A nanobody against a Lachnospiraceae histidine triad domain protein

A glutamate sits in a surface loop of our target, just ahead of a helix, with two leucines before it and another glutamate close behind. Acidic and hydrophobic side chains are thus near neighbors in this part of the target, a histidine triad domain protein from Lachnospiraceae.

Target sequence: MRCMYCEEGGPDLIRIRKVKRHTLYLHRDQTYPGRCILAAEQHIKKLTDLTAEEYTQLCREMYTAAVILNRLFSPDKINYAILGDCSEHLHIHIVPKYKEKKNWGYLFEMNEEHPVLLENEAYEAVRQRIIKELEREEAAL

The binder is a nanobody of 114 residues, with binding loops CDR1, CDR2 and CDR3.

Starting sequence: QVQLVESGGGLVQAGGSLRLSCAASGSNISGLSVGWYRQAPGKQRELVAAIIGRVLELYADSVKGRFTLSRDNAKNTVYLQMNSLKPEDTAVYYCNVNLSSEYWGQGTQVTVSS

A model of the two together, with the target as the first chain:
Amino acid sequence: MRCMYCEEGGPDLIRIRKVKRHTLYLHRDQTYPGRCILAAEQHIKKLTDLTAEEYTQLCREMYTAAVILNRLFSPDKINYAILGDCSEHLHIHIVPKYKEKKNWGYLFEMNEEHPVLLENEAYEAVRQRIIKELEREEAAL
Amino acid sequence: QVQLVESGGGLVQAGGSLRLSCAASGSNISGLSVGWYRQAPGKQRELVAAIIGRVLELYADSVKGRFTLSRDNAKNTVYLQMNSLKPEDTAVYYCNVNLSSEYWGQGTQVTVSS
């Protein structure tokens, strides 16, 4: 099977843009509003295949995404997970959590049977707000 | 299951104002994503205004500065204040919860005469 992150992120993801080197995707399952994935630029399979400097850069971009998601969505907490059992391309799940919403106090459900899906225009509006915030972060450098 | 009732539409002259209401029953909509869409005859439904998650407010460029979305948690109701109305705003307006394609009400007609 071809790597979805090398191509365009697959059917469950909407490409937002690169943060700096790594690509941020909006997940179509919005059961957790603001759910995103940060995918490594290169087809790297293991976290430990990165040099320390490369890992530091990935962490900086994860942090930038987290700052933006906190600002836009005001979650109670963000969960971060690096898994990769099924898709080997290194990626970080970035999942905002809310006390009044599903699975507070438990792991997020990665594969919801009945996901909350938005209309396409709503996805695009969210995508554009994240892009605007990323541009603001670039300008502040 | 949430039930939504839109109201507040009508006929108004250009430059006028209307306030649309979306009253929810069956569940508390506090903290849910809510929004308004509109569909003019012969056109596709478009997003007008939304609150995504708790606080992220989105507005279509065509209504920014003229329309204001608000929520009254005590009444379990979402409002769309529409000011400086134009003939181009003529459409059926729909309230939607979780911004899902599965839940659409009957809508409320807004007609803006020139």

Every structure and binding change here is computed, reflecting a prediction model's assessment of each interface rather than an experiment. Numbering is sequential along each chain and follows no antibody scheme. Replacements are always in the binder, and each mutant is compared with the parent sequence, the best design so far. The starting design has no reliable modelled position on the target.

L56→Y + S100→T, in CDR2 and CDR3 respectively, is predicted to impair binding. Both side chains grow, one gaining an aromatic ring and the other a methyl group. Neither parent nor mutant docks convincingly, so no contact explains the result.

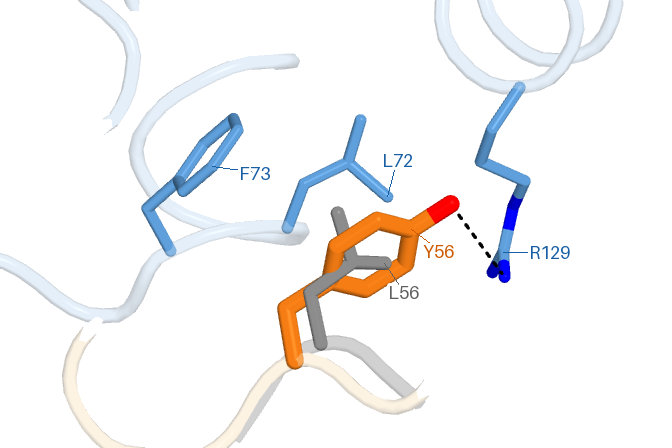
L56→Y near target L72, F73 and R129, with the old side chain in gray, the new one in orange and target residues in blue. The close-ups each come from a single predicted structure, whose polar contacts are dashed; the discussion ignores those that don't recur across predictions.

The CDR2 mutant R54→N + L58→W ranks lower than the parent sequence. It removes a positive charge and adds a bulky ring, but its placement remains uncertain and we cannot tell which matters.

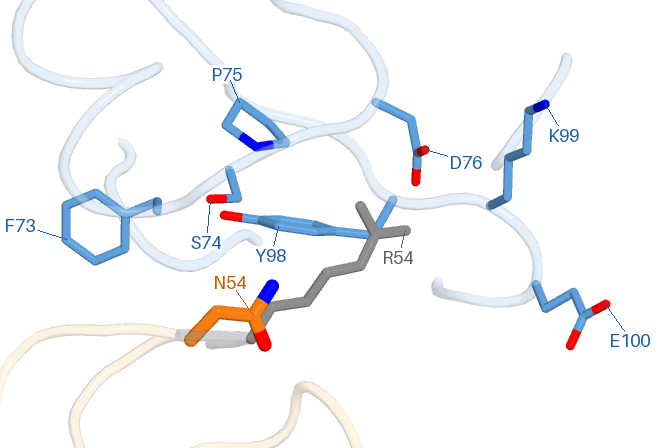
R54→N with target S74, D76, Y98 and E100.

I52→T + R54→K, also in CDR2, is computed to be unfavorable. Position 54 keeps its charge while 52 becomes smaller and more polar. Again there is no dependable complex to interpret.

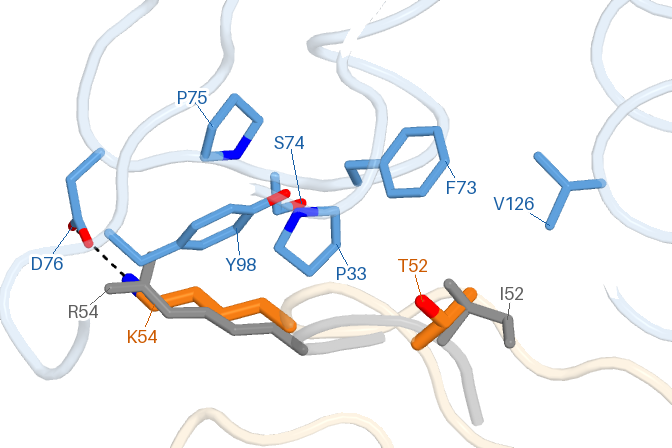
I52→T + R54→K with target F73, D76, Y98 and V126.

On its own, S100→W is predicted to diminish binding. A large aromatic group at this CDR3 position does not settle the nanobody onto the target, and the starting design remains the parent sequence.

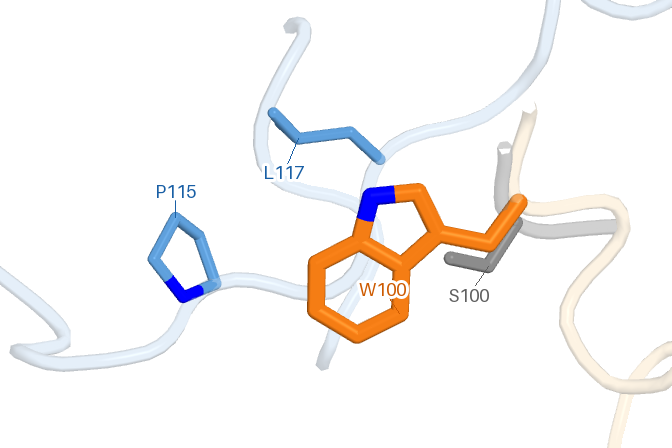
S100→W with target P115 and L117.

V55→S + E102→S is predicted to improve binding, and becomes the parent sequence. A defined complex now appears. In CDR2, the new S55 hydroxyl forms a hydrogen bond to target S74, which valine's side chain could not do. In CDR3, S102 has no persistent partner, though losing a negative charge may help near an acidic stretch of the target. Either replacement could be responsible.

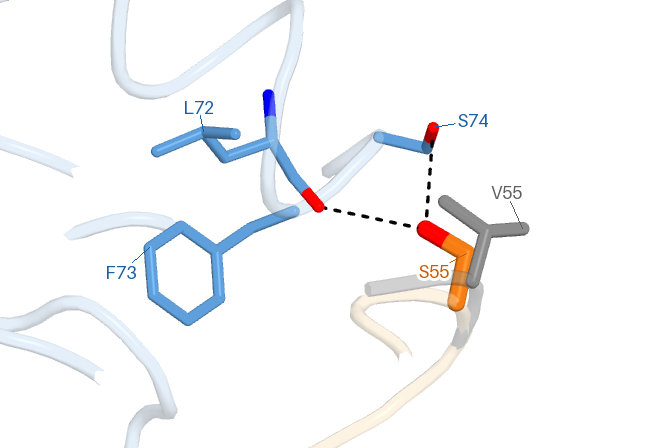
V55→S with target L72, F73 and S74.

I52→V + R54→F is predicted to boost binding greatly. Binder I52 lies against target F73 and V126, whereas the shorter valine keeps only V126. Binder R54 forms salt bridges with target D76 and E100, bonds to the backbone of target S74 and leans on target Y98. Phenylalanine gives up those polar contacts and rests against target P33, Y98 and K101. A proline ring, an aromatic ring and a lysine's hydrocarbon stem are all suitable neighbors for it.

The interface also shifts elsewhere. In the binder framework, Y37 meets target E121, and R45 forms salt bridges with target E119 and E121. Hydrogen bonds disappear between the binder's G31 backbone and target K101, its L47 backbone and target E121, and its S55 and target S74. The gain may therefore come from reseating the whole nanobody. Both replacements are carried forward.

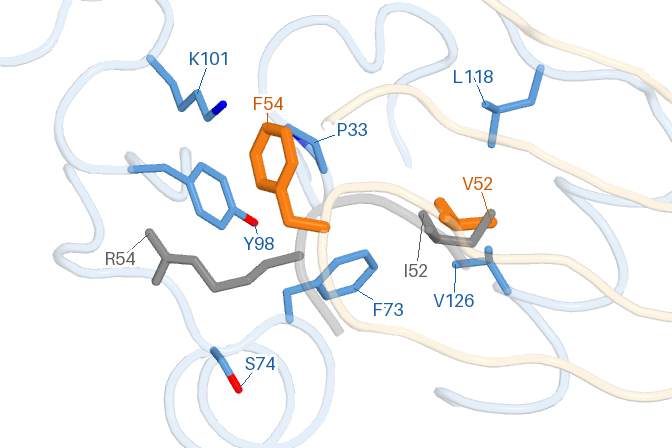
I52→V + R54→F with target P33, F73, Y98, K101 and V126.

L58→T + L99→Q leaves predicted binding about the same. Binder L58 spans A125, V126 and R129 on a target helix. Threonine reaches only A125, but the backbone of binder E57 gains a hydrogen bond to R129, which may compensate. In CDR3, glutamine merely brushes target P115, V116 and L117, just as leucine does. The parent sequence stays.

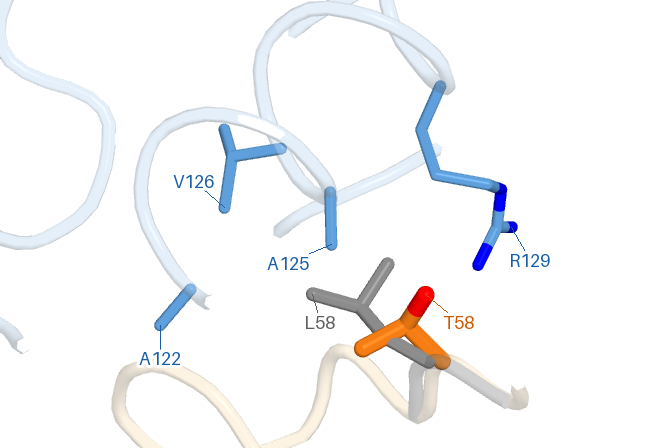
L58→T with target A125, V126 and R129.

F54→G + S55→T ranks far lower, and no longer docks reliably. Glycine removes the ring lying against target P33, Y98 and K101, and makes CDR2 more flexible. Threonine adds a branch where the parent's S55 now bonds to the backbone of target F73. Losing the ring is a plausible cause, although crowding at 55 could contribute.

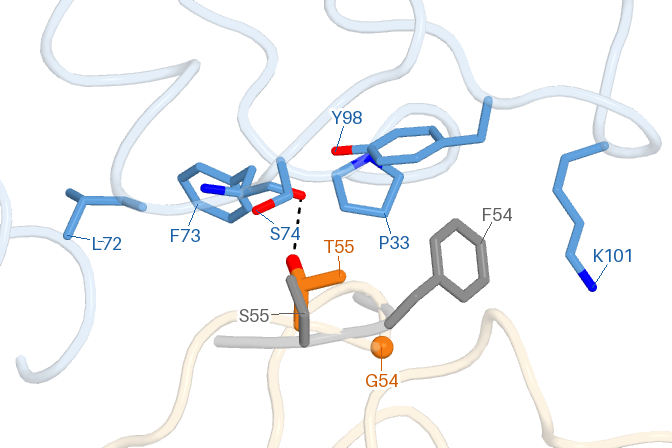
F54→G + S55→T with target P33, F73, Y98 and K101.

L32→S + F54→R is computed to be unfavorable. In CDR1, L32 has no lasting contact, and serine only grazes target K101. Arginine recovers its earlier contacts with target S74, D76, Y98 and E100, but forfeits the ring's contacts with P33 and K101. The binder's G31 and L47 backbone bonds return, R45 loses its salt bridges, and Y37 leaves target E121 to hydrogen-bond with E119. Since V52 is still present, this suggests that position 54 governs how the nanobody sits, though the change at 32 clouds the comparison. An attractive local salt bridge can come at the expense of contacts elsewhere.

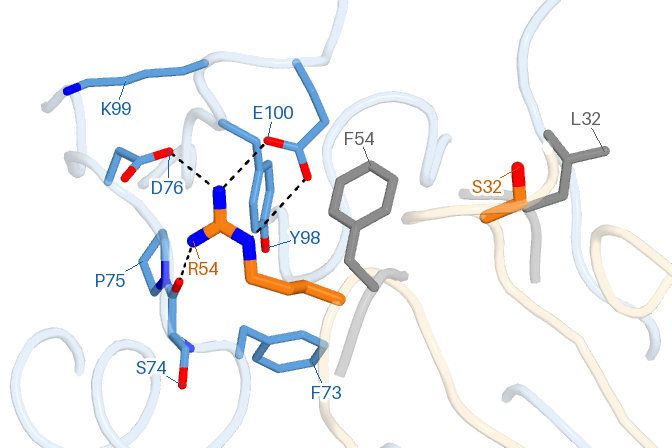
L32→S + F54→R with target S74, D76, Y98 and E100.

L58→Y + S102→R is predicted to impair binding severely, leaving no trustworthy complex. In the parent sequence, L58 lies along the target helix and S102 now hydrogen-bonds to target E119. Arginine might seem a natural partner for that glutamate, but it is much longer than serine and may not fit. These two replacements cannot be separated from this mutant alone.

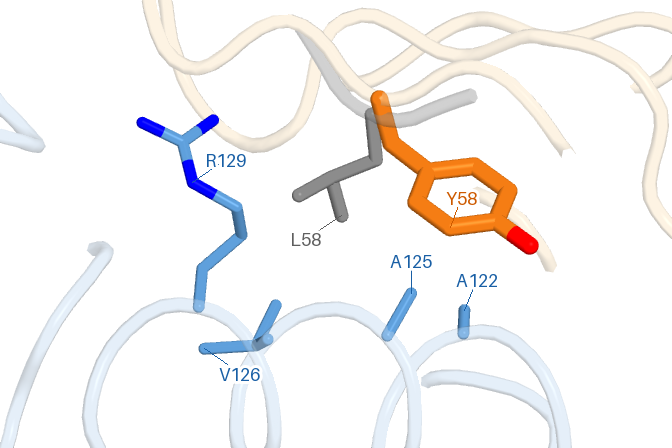
L58→Y with target A122, A125, V126 and R129.

For F54→Y + L56→I, the computed effect is strongly unfavorable, and the docking becomes uncertain. Tyrosine adds a hydroxyl to the ring nestled against target P33, Y98 and K101. Isoleucine moves the branch point of a side chain that rests on target L72 and F73. Both changes look conservative, which suggests that at least one of these positions is sensitive to exact shape.

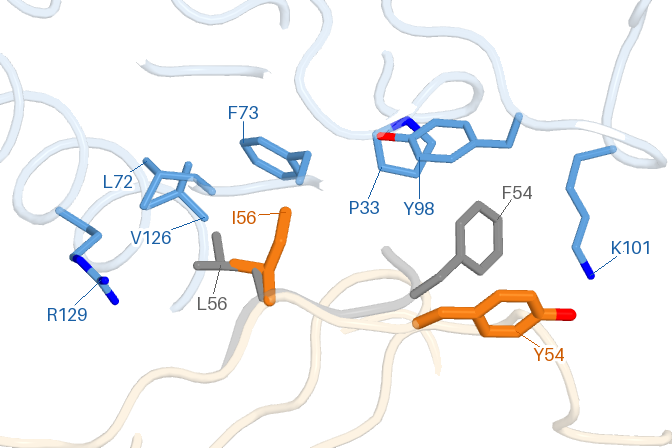
F54→Y + L56→I, laid onto the parent's pose, with target P33, L72, F73, Y98 and K101.

The single replacement V52→T is predicted to diminish binding sharply, with no stable placement remaining. Valine contacts the hydrophobic target V126. Threonine has nearly the same shape but carries a hydroxyl in place of a methyl, so the likely penalty is burying a polar group without a partner. This agrees with the earlier I52→T mutant, and here the effect is isolated.

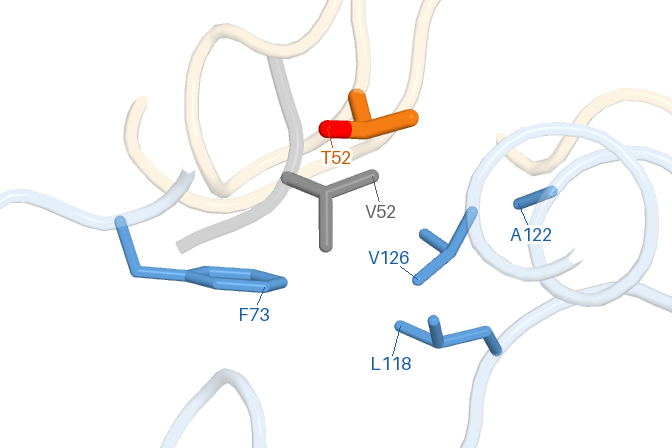
V52→T with target F73, L118, A122 and V126.

L56→H + L99→R ranks much lower and also loses its defined position. Histidine puts a polar ring where leucine covers target L72 and F73. Arginine puts a long, charged chain where leucine skims target P115, V116 and L117. Either could be a poor match for these nonpolar surfaces.

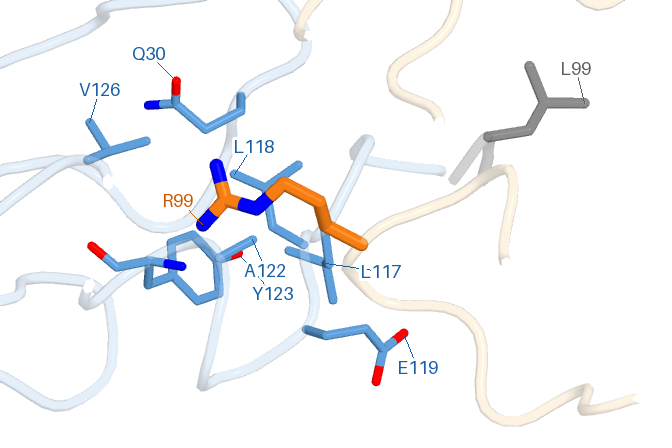
L99→R, laid onto the parent's pose, with target L117, L118 and E119.

With L58→Y + N98→S, predicted binding is essentially unchanged, so the parent sequence is kept. Tyrosine contacts only target A125, and the binder's E57 backbone again bonds to target R129. In CDR3, binder N98 lies against target L117 and L118 and hydrogen-bonds to the L117 backbone and to E119. Serine retains only the L118 contact, but a new backbone-to-backbone bond between binder L99 and target L117 may offset the loss. Because tyrosine at 58 is tolerated here, S102→R becomes the likelier cause of the earlier drop.

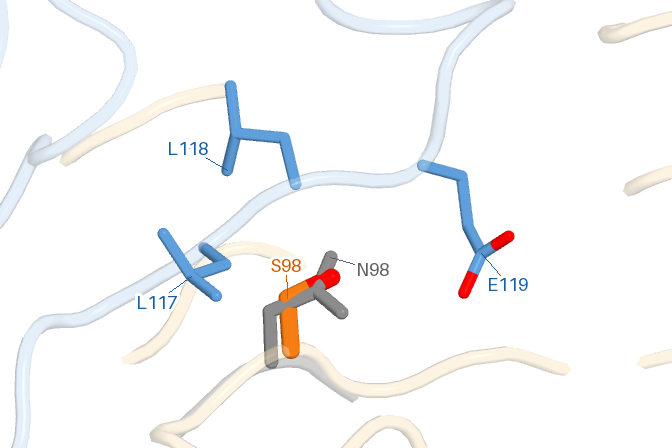
N98→S with target L117, L118 and E119.

L99→G is computed to be highly favorable and is carried forward. Glycine, like leucine, makes only glancing contact with target P115, V116 and L117, and binder S100 loses its contact with target H114. These contacts do not explain the gain. Glycine may relieve crowding or permit a backbone bend that leucine, glutamine and arginine disfavor.

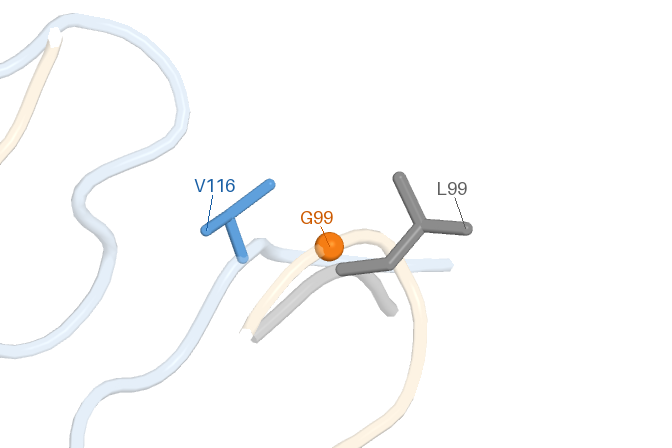
L99→G with target V116.

This mutant is the best design overall. It carries I52→V + R54→F + V55→S + L99→G + E102→S, ranks far higher than the start and has a confidently modelled interface.

Final sequence: QVQLVESGGGLVQAGGSLRLSCAASGSNISGLSVGWYRQAPGKQRELVAAIVGFSLELYADSVKGRFTLSRDNAKNTVYLQMNSLKPEDTAVYYCNVNGSSSYWGQGTQVTVSS

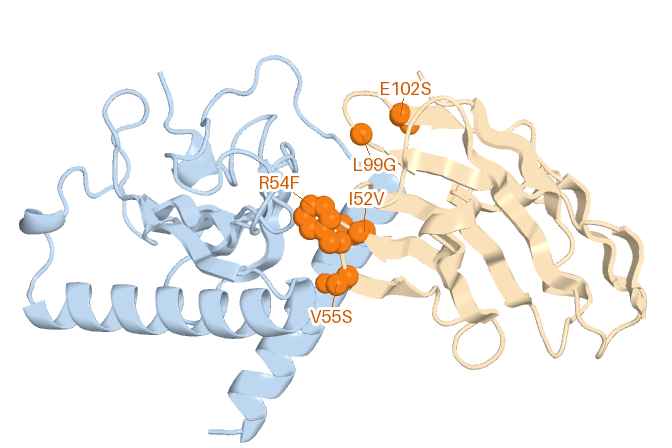
The final complex, with the target in pale blue, the binder in pale orange and side chains that differ from the start as orange spheres.

For this target, the predictions favor a mostly hydrophobic CDR2: valine at 52 against target V126, phenylalanine at 54 against target P33, Y98 and K101, and leucine at 56 against target L72 and F73. A small serine at 55 bonds to the target's F73 backbone. Position 58, facing the helix at A125, appears more forgiving of size and polarity.

They also favor surrounding target E119 with partners. Binder N98 and S102 supply hydrogen bonds, N96 and the framework's Y37 and W104 lie against it, and R45 pairs with both E119 and E121, the latter also contacted by binder Y37 and L47. Glycine is the preferred choice at 99. Binder K64 remains near the like-charged target K132, a possible weakness that no mutant tests.

The clearest predicted liability is a polar group at 52. With less certainty, since these replacements come in pairs, the predictions discourage giving up phenylalanine at 54 or leucine at 56, and placing arginine at 99 or 102.